Student: How does a binder grip a surface that mixes greasy side chains with charged ones that prefer water? The target is a phosphopantetheine-binding protein: MEDEIRAILNDSGVLGDAAWNIGSDVELRSLGVDSMQVVQILLEIERRLGIEVPDEKLVPETFRTIESIAAVVECVY

The starting design is a 72-residue minibinder: MSEVDRKLEELKRDAARAGLRLSESDEEIFRAALSSKDAARPLRRMKRVVEFYGGSNPPASKIIDIAIELLQ

A model of the two together, with the target as the first chain:
Amino acid sequence: MEDEIRAILNDSGVLGDAAWNIGSDVELRSLGVDSMQVVQILLEIERRLGIEVPDEKLVPETFRTIESIAAVVECVY
Amino acid sequence: MSEVDRKLEELKRDAARAGLRLSESDEEIFRAALSSKDAARPLRRMKRVVEFYGGSNPPASKIIDIAIELLQ
């Protein structure tokens, strides 16, 4: 799942090529990812994977790192 | 001009009246949300994310509010 999340981060332009080099435990906020970029990531994940992240998972912890996003997505995928 | 394009132009105009500007990527996000059959749903979900991730992020939250009002 992390590779798919990294592909989305790359293709969306949020991290670009850096998406493949960033540690999965690095906080996205520390890389300058802002709130609208998080919205962009969320919507692209849902579109590509054909899922909907439940509202109770729309919390700060979910979007903290690549690892946390992947864990939540695997629970709903 | 499609109805979605018209609503997006209204959003841009109303945001500009409030001193707010949409980036090109933001325009595409709002276009996708406005294309949904029930656009209020994706817009409310976007607002939830903006509020928890951005903390105090009045520009993005306000643009989303304007978009929700256009649906009414």
């Amino acid at each position: 799942m992390e590779d798919e999340i990294r592909a989305i981060l790359n293709d969306s332009g949020v991290l670009g090529d850096a998406a493949w080099n960033i540690g999965s435990d690095v906080e996205l906020r520390s890389l300058g990812v802002d709130s609208m970029q998080v919205v962009q990531i969320l919507l692209e994940i849902e579109r590509r994977l054909g899922i909907e992240v439940p509202d109770e998972k729309l919390v700060p912890e979910t979007f903290r790192t690549i690892e946390s996003i992947a864990a939540v997505v695997e629970c709903v995928y | 001009m499609s109805e979605v394009d018209r609503k997006l132009e209204e959003l841009k105009r109303d945001a500009a009246r409030a001193g707010l500007r949409l980036s090109e990527s933001d325009e595409e996000i709002f276009r996708a949300a406005l294309s949904s059959k029930d656009a209020a749903r994706p817009l409310r979900r976007m607002k939830r994310v903006v509020e928890f991730y951005g903390g105090s992020n009045p520009p993005a939250s306000k643009i989303i509010d304007i978009a929700i009002e256009l649906l009414q």

Tutor: It has to cover nonpolar surface without stranding charges. All structures and outcomes here are computed predictions, plausible but untested by experiment.

Student: Binder Tyr53, on helix 3, lies against target Val33, Asp34, Ser35, Val38 and Phe63 and hydrogen-bonds to Arg29. Would you estimate that Y53W strengthens, weakens or preserves binding?

Tutor: Strengthens, by this estimate, so it becomes the baseline. Tryptophan keeps those neighbours, reaches target Leu28, and trades the Arg29 hydrogen bonds for one to Val33's backbone. Its larger ring probably fills the site better.

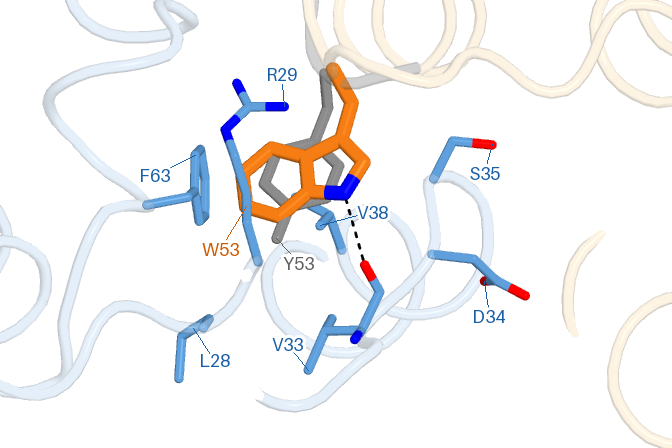
Y53W near target Arg29, Val33 and Phe63, with the old side chain gray, the new one orange and target residues blue. Only one of the repeated predictions is pictured each time, with dashes for its possible hydrogen bonds; the description keeps to bonds found in a majority of the models.

Student: Binder Val49 touches target Val38 and Val39, Trp53 fills that site, and binder Ile64 has no lasting contact. Is V49I+W53D+I64V stronger or weaker than the baseline?

Tutor: Weaker, in the prediction. Ile49 keeps the same partners and Val64 stays uninvolved. Asp53 forms a salt bridge with target Arg29, which probably cannot repay the lost ring contacts.

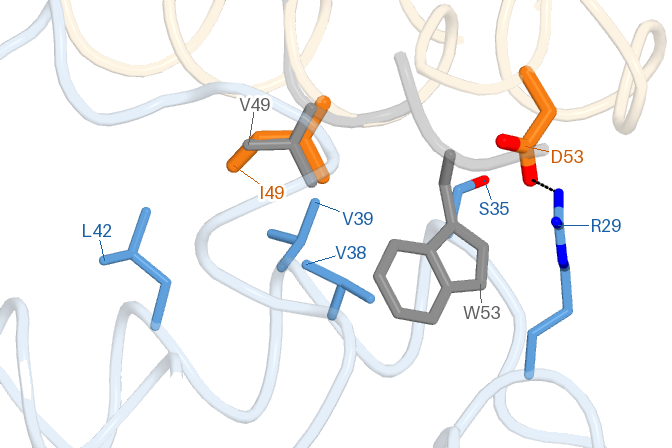
W53D and V49I near target Arg29, Val38 and Val39, with the old binder overlaid on the new pose.

Student: Binder Phe30 grazes target Met36, Arg41 pairs with target Glu52, and Arg48 meets target Leu58 and Asp55's backbone. With F30Q+R41K+R48Y, would binding remain the same?

Tutor: No, predicted binding falls sharply. Lys41 keeps the salt bridge, but Gln30 makes no steady contact and Tyr48 retains only target Leu58. The lost backbone hydrogen bond may matter, as may weaker packing within the binder.

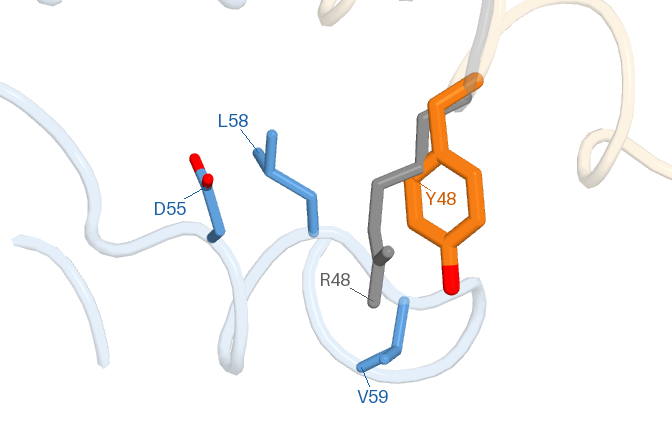
R48Y near target Asp55 and Leu58.

Student: Binder Val50 rests on target Ser35, which Trp53 also covers. Tell me whether V50G+W53N affects binding.

Tutor: It seems to: modelled binding weakens greatly. Gly50's backbone hydrogen-bonds to target Ser35, but Asn53 only brushes that residue and Val38. Losing so much nonpolar surface is the likely cost.

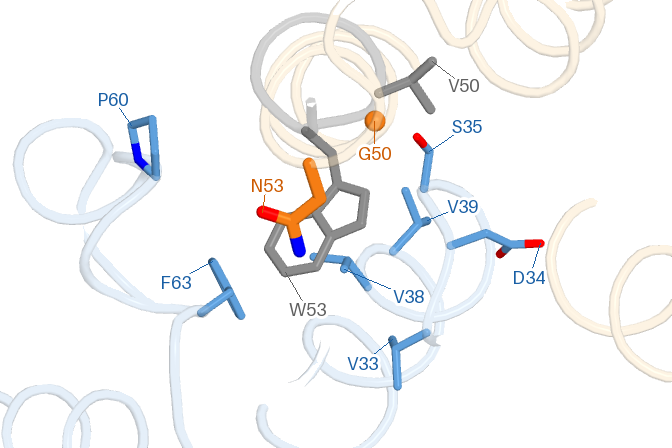
W53N and V50G near target Ser35, Val38 and Phe63.

Student: Binder Arg45 forms salt bridges with target Glu46 and Asp55 and hydrogen-bonds to target Val53's backbone. Binder Met46 touches target Val39. How would R45A+M46L alter engagement?

Tutor: It is predicted to weaken it greatly. Leu46 adds target Leu43, but Ala45 merely grazes target Leu42 and Leu58. The vanished polar network is the likelier cause, though neither change is isolated.

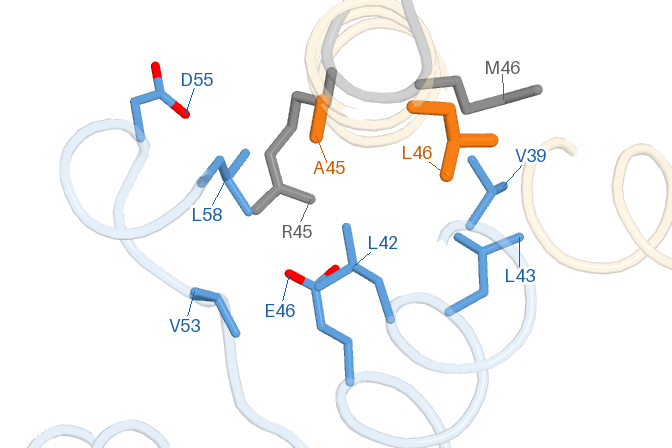
R45A and M46L near target Leu43, Glu46 and Asp55.

Student: Binder Val50 sits against target Ser35. Does V50M make a weaker binder?

Tutor: Yes, weaker by prediction. Methionine adds target Met36, while binder Trp53 loses target Leu28. The longer chain may disturb the neighbouring fit.

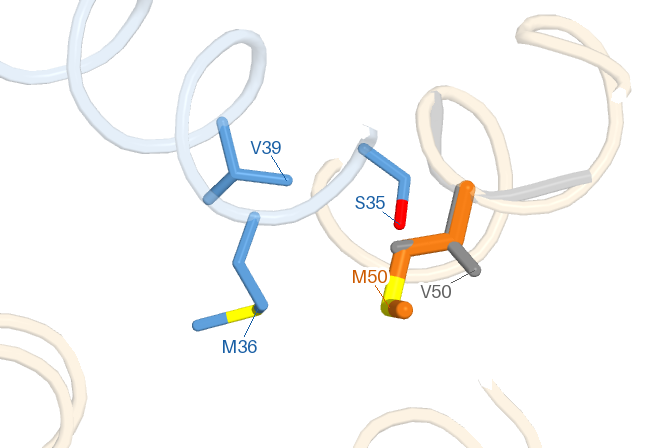
V50M near target Ser35 and Met36.

Student: Binder Phe52 covers target Leu58, Val59, Pro60 and Phe63, while Asn57, in a binder loop, has no steady partner. What is your estimate for F52M+N57D?

Tutor: Binding strengthens, by this estimate, and both changes join Y53W in the baseline. Met52 keeps the same partners and Asp57 has none. Binder Val49 gains target Leu58 and Trp53 gains target Pro60, though other contacts go. Flexible methionine may let the helix settle, but either change could be responsible.

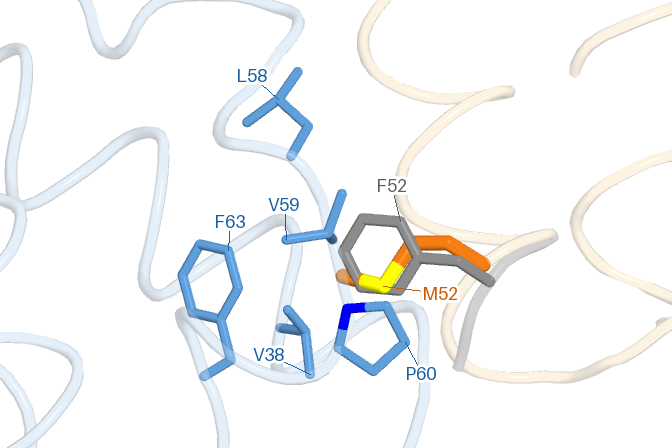
F52M near target Leu58, Val59, Pro60 and Phe63.

Student: Binder Ile29 touches target Met36 and Gln40, Arg41 pairs with target Glu52, and Met52 covers that nonpolar patch. Is I29W+R41H+M52V stronger or weaker?

Tutor: Much weaker, as modelled. Trp29 trades target Met36 for Leu43, His41 hydrogen-bonds to target Glu52, and Val52 misses target Leu58 and Phe63. Valine's shorter reach probably contributes.

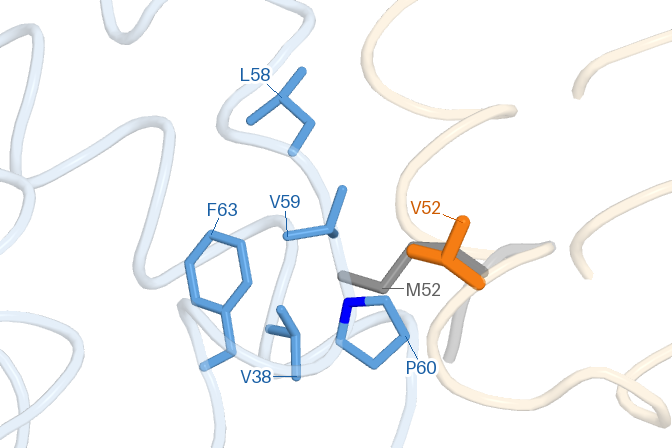
M52V near target Leu58, Pro60 and Phe63.

Student: Binder Glu28, on helix 2, makes no lasting target contact. If E28D were the only difference, would binding remain the same?

Tutor: Yes, it is expected to stay about the same, so the baseline stands. Asp28 also has no partner and keeps the charge, which presumably explains it.

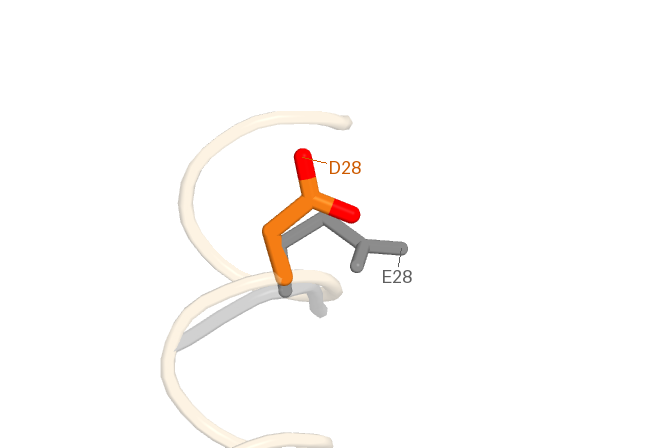
E28D, with no target residue close enough to draw.

Student: Binder Ser25 grazes target Gln40, Asp26 rests on target Met36, and Met52 spans the patch around target Leu58. Does S25A+D26S+M52A affect binding?

Tutor: It seems to: predicted binding drops steeply. Ala25 still grazes its partner, Ser26 hardly reaches target Met36, and Ala52 loses target Leu58 and Phe63. As with valine, incomplete coverage is a plausible cause.

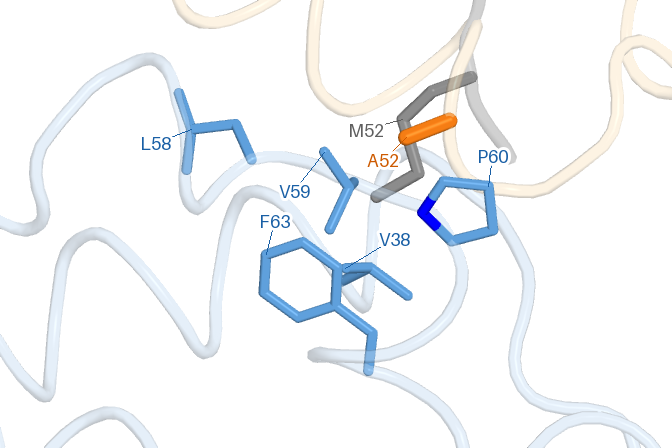
M52A near target Leu58, Pro60 and Phe63.

Student: Binder Asp26, Met46 and Val50 touch target Met36, Val39 and Ser35, respectively. How would D26A+M46L+V50L alter engagement?

Tutor: It weakens computed engagement greatly. Leu46 adds target Leu43 and Leu50 adds target Met36 and Val39, yet binder Ala26 only skims Met36 and binder Ala60 loses it. Extra bulk at position 50 may crowd this region, consistent with V50M.

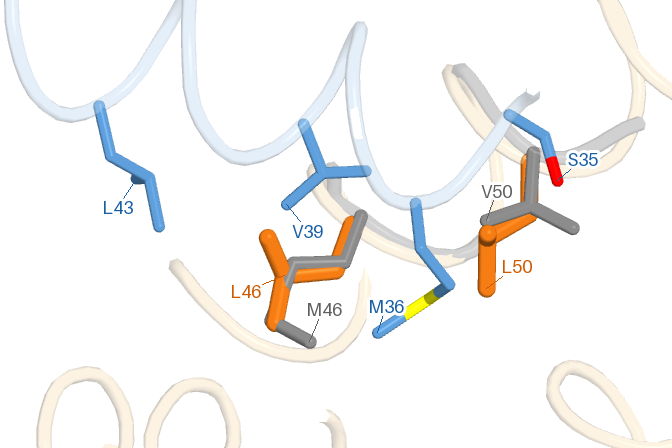
V50L and M46L near target Met36, Val39 and Leu43.

Student: Binder Arg41 pairs with target Glu52, Arg48 lies on target Leu58, and binder Pro58 has no steady contact. Does R41W+R48K+P58T make a weaker binder?

Tutor: Not weaker; predicted stronger, in fact, and all three enter the baseline. Trp41 lies against target Glu52, Lys48 keeps target Leu58 and hydrogen-bonds to Asp55's backbone, and Thr58 remains uninvolved. Binder Arg45 also regains target Leu58. Together these gains may outweigh the lost salt bridge.

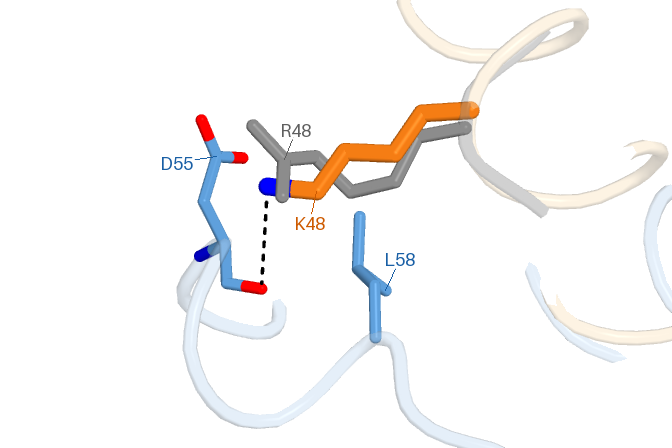
R48K near target Asp55 and Leu58.

Student: Binder Phe30 and Gly54 brush target Met36 and Ser35, respectively, while Arg45 bridges target Glu46 and Asp55. Does F30L+R45Y+G54E strengthen, weaken or preserve binding?

Tutor: Weakens it greatly, by this estimate. Leu30 loses contact and Glu54 hydrogen-bonds to target Ser35. Tyr45 meets target Leu42, Leu43 and Leu58 and hydrogen-bonds to Glu46, but a neutral ring probably cannot replace a positive charge between two acids.

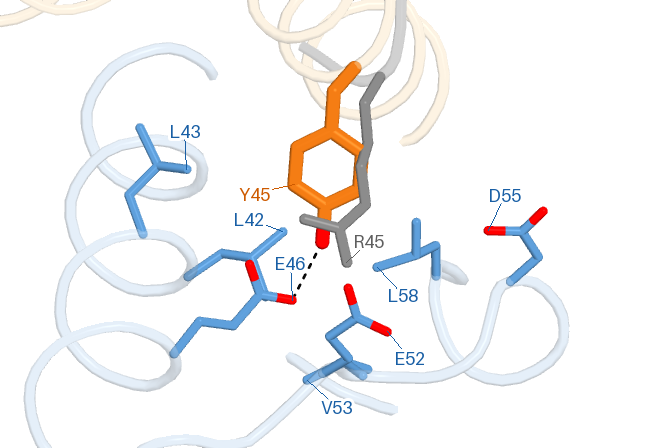
R45Y near target Leu42, Glu46 and Asp55.

Student: Binder Met46 touches target Val39. Is the M46I variant stronger or weaker?

Tutor: Weaker, in the prediction. Isoleucine keeps that contact, while binder Ile29 gains target Val39 and Leu43 and Trp41 loses target Glu52. The contacts don't clearly explain this trial.

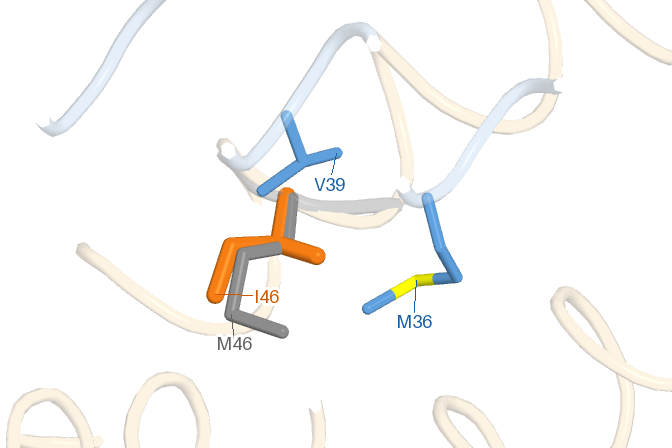
M46I near target Met36 and Val39.

Student: Binder Ser25 grazes target Gln40, Val49 nestles among target Val38, Val39 and Leu58, and Met52 covers the adjoining patch. Would binding hold steady with S25V+V49Y+M52W?

Tutor: No, it is expected to fall sharply. No reliable bound arrangement emerges, so the new contacts are unknown. Two large rings may overfill the interface.

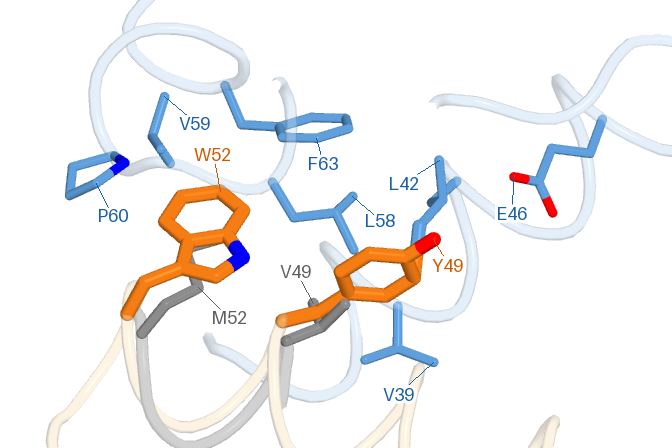
V49Y and M52W near target Val39, Leu58 and Phe63.

Student: Binder Asp26 and Ile29 share target Met36, and binder Met46 touches target Val39. Tell me whether D26E+I29L+M46W affects binding.

Tutor: It seems to: modelled binding weakens greatly. Glu26 keeps target Met36, Leu29 loses it, and Trp46 spreads across target Met36, Val39 and Leu43. That bulk may displace helix 3, since Trp41 loses target Glu52 and Lys48 loses target Leu58.

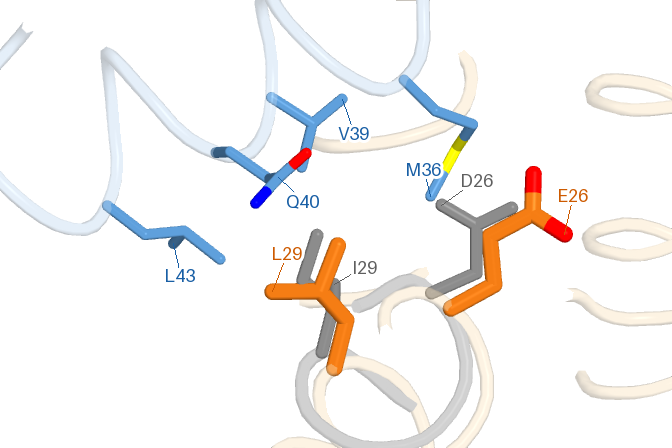
I29L and D26E near target Met36 and Gln40.

Student: Which design is best overall?

Tutor: The one carrying Y53W+F52M+N57D+R41W+R48K+P58T. It is predicted to bind far better than the start, with a confidently modelled interface: MSEVDRKLEELKRDAARAGLRLSESDEEIFRAALSSKDAAWPLRRMKKVVEMWGGSDTPASKIIDIAIELLQ

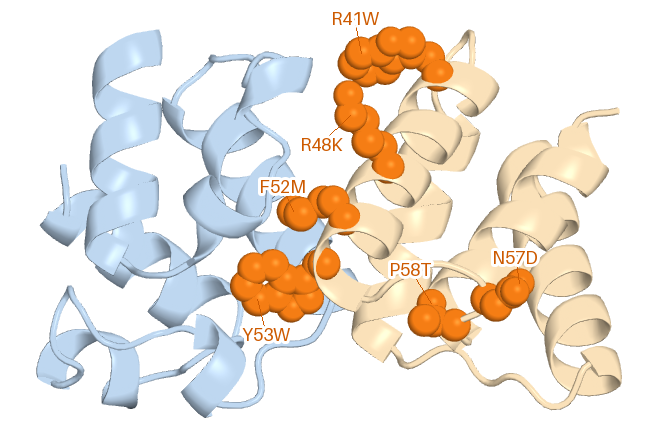
The final complex, with the target pale blue, the binder pale orange and side chains that differ from the start as orange spheres.

Student: What does this target want from a binder?

Tutor: The predictions favor an interface carried by helix 3. They favor tryptophan at binder position 53, beside target Val38 and Phe63; methionine at 52, reaching across target Leu58 to Phe63; and arginine at 45, between target Glu46 and Asp55. Compact valines suit binder positions 49 and 50, and flexible methionine suits 46. Binder Asp26, Ile29 and Ala60 cover target Met36. Trp41 and Lys48 are supported only as part of a combined change, as is Met52's advantage over phenylalanine.

The predictions disfavor variants with small polar residues at 53, short ones at 52, no charge at 45, or extra bulk at 46, 49 and 50, even when they touch more of the target.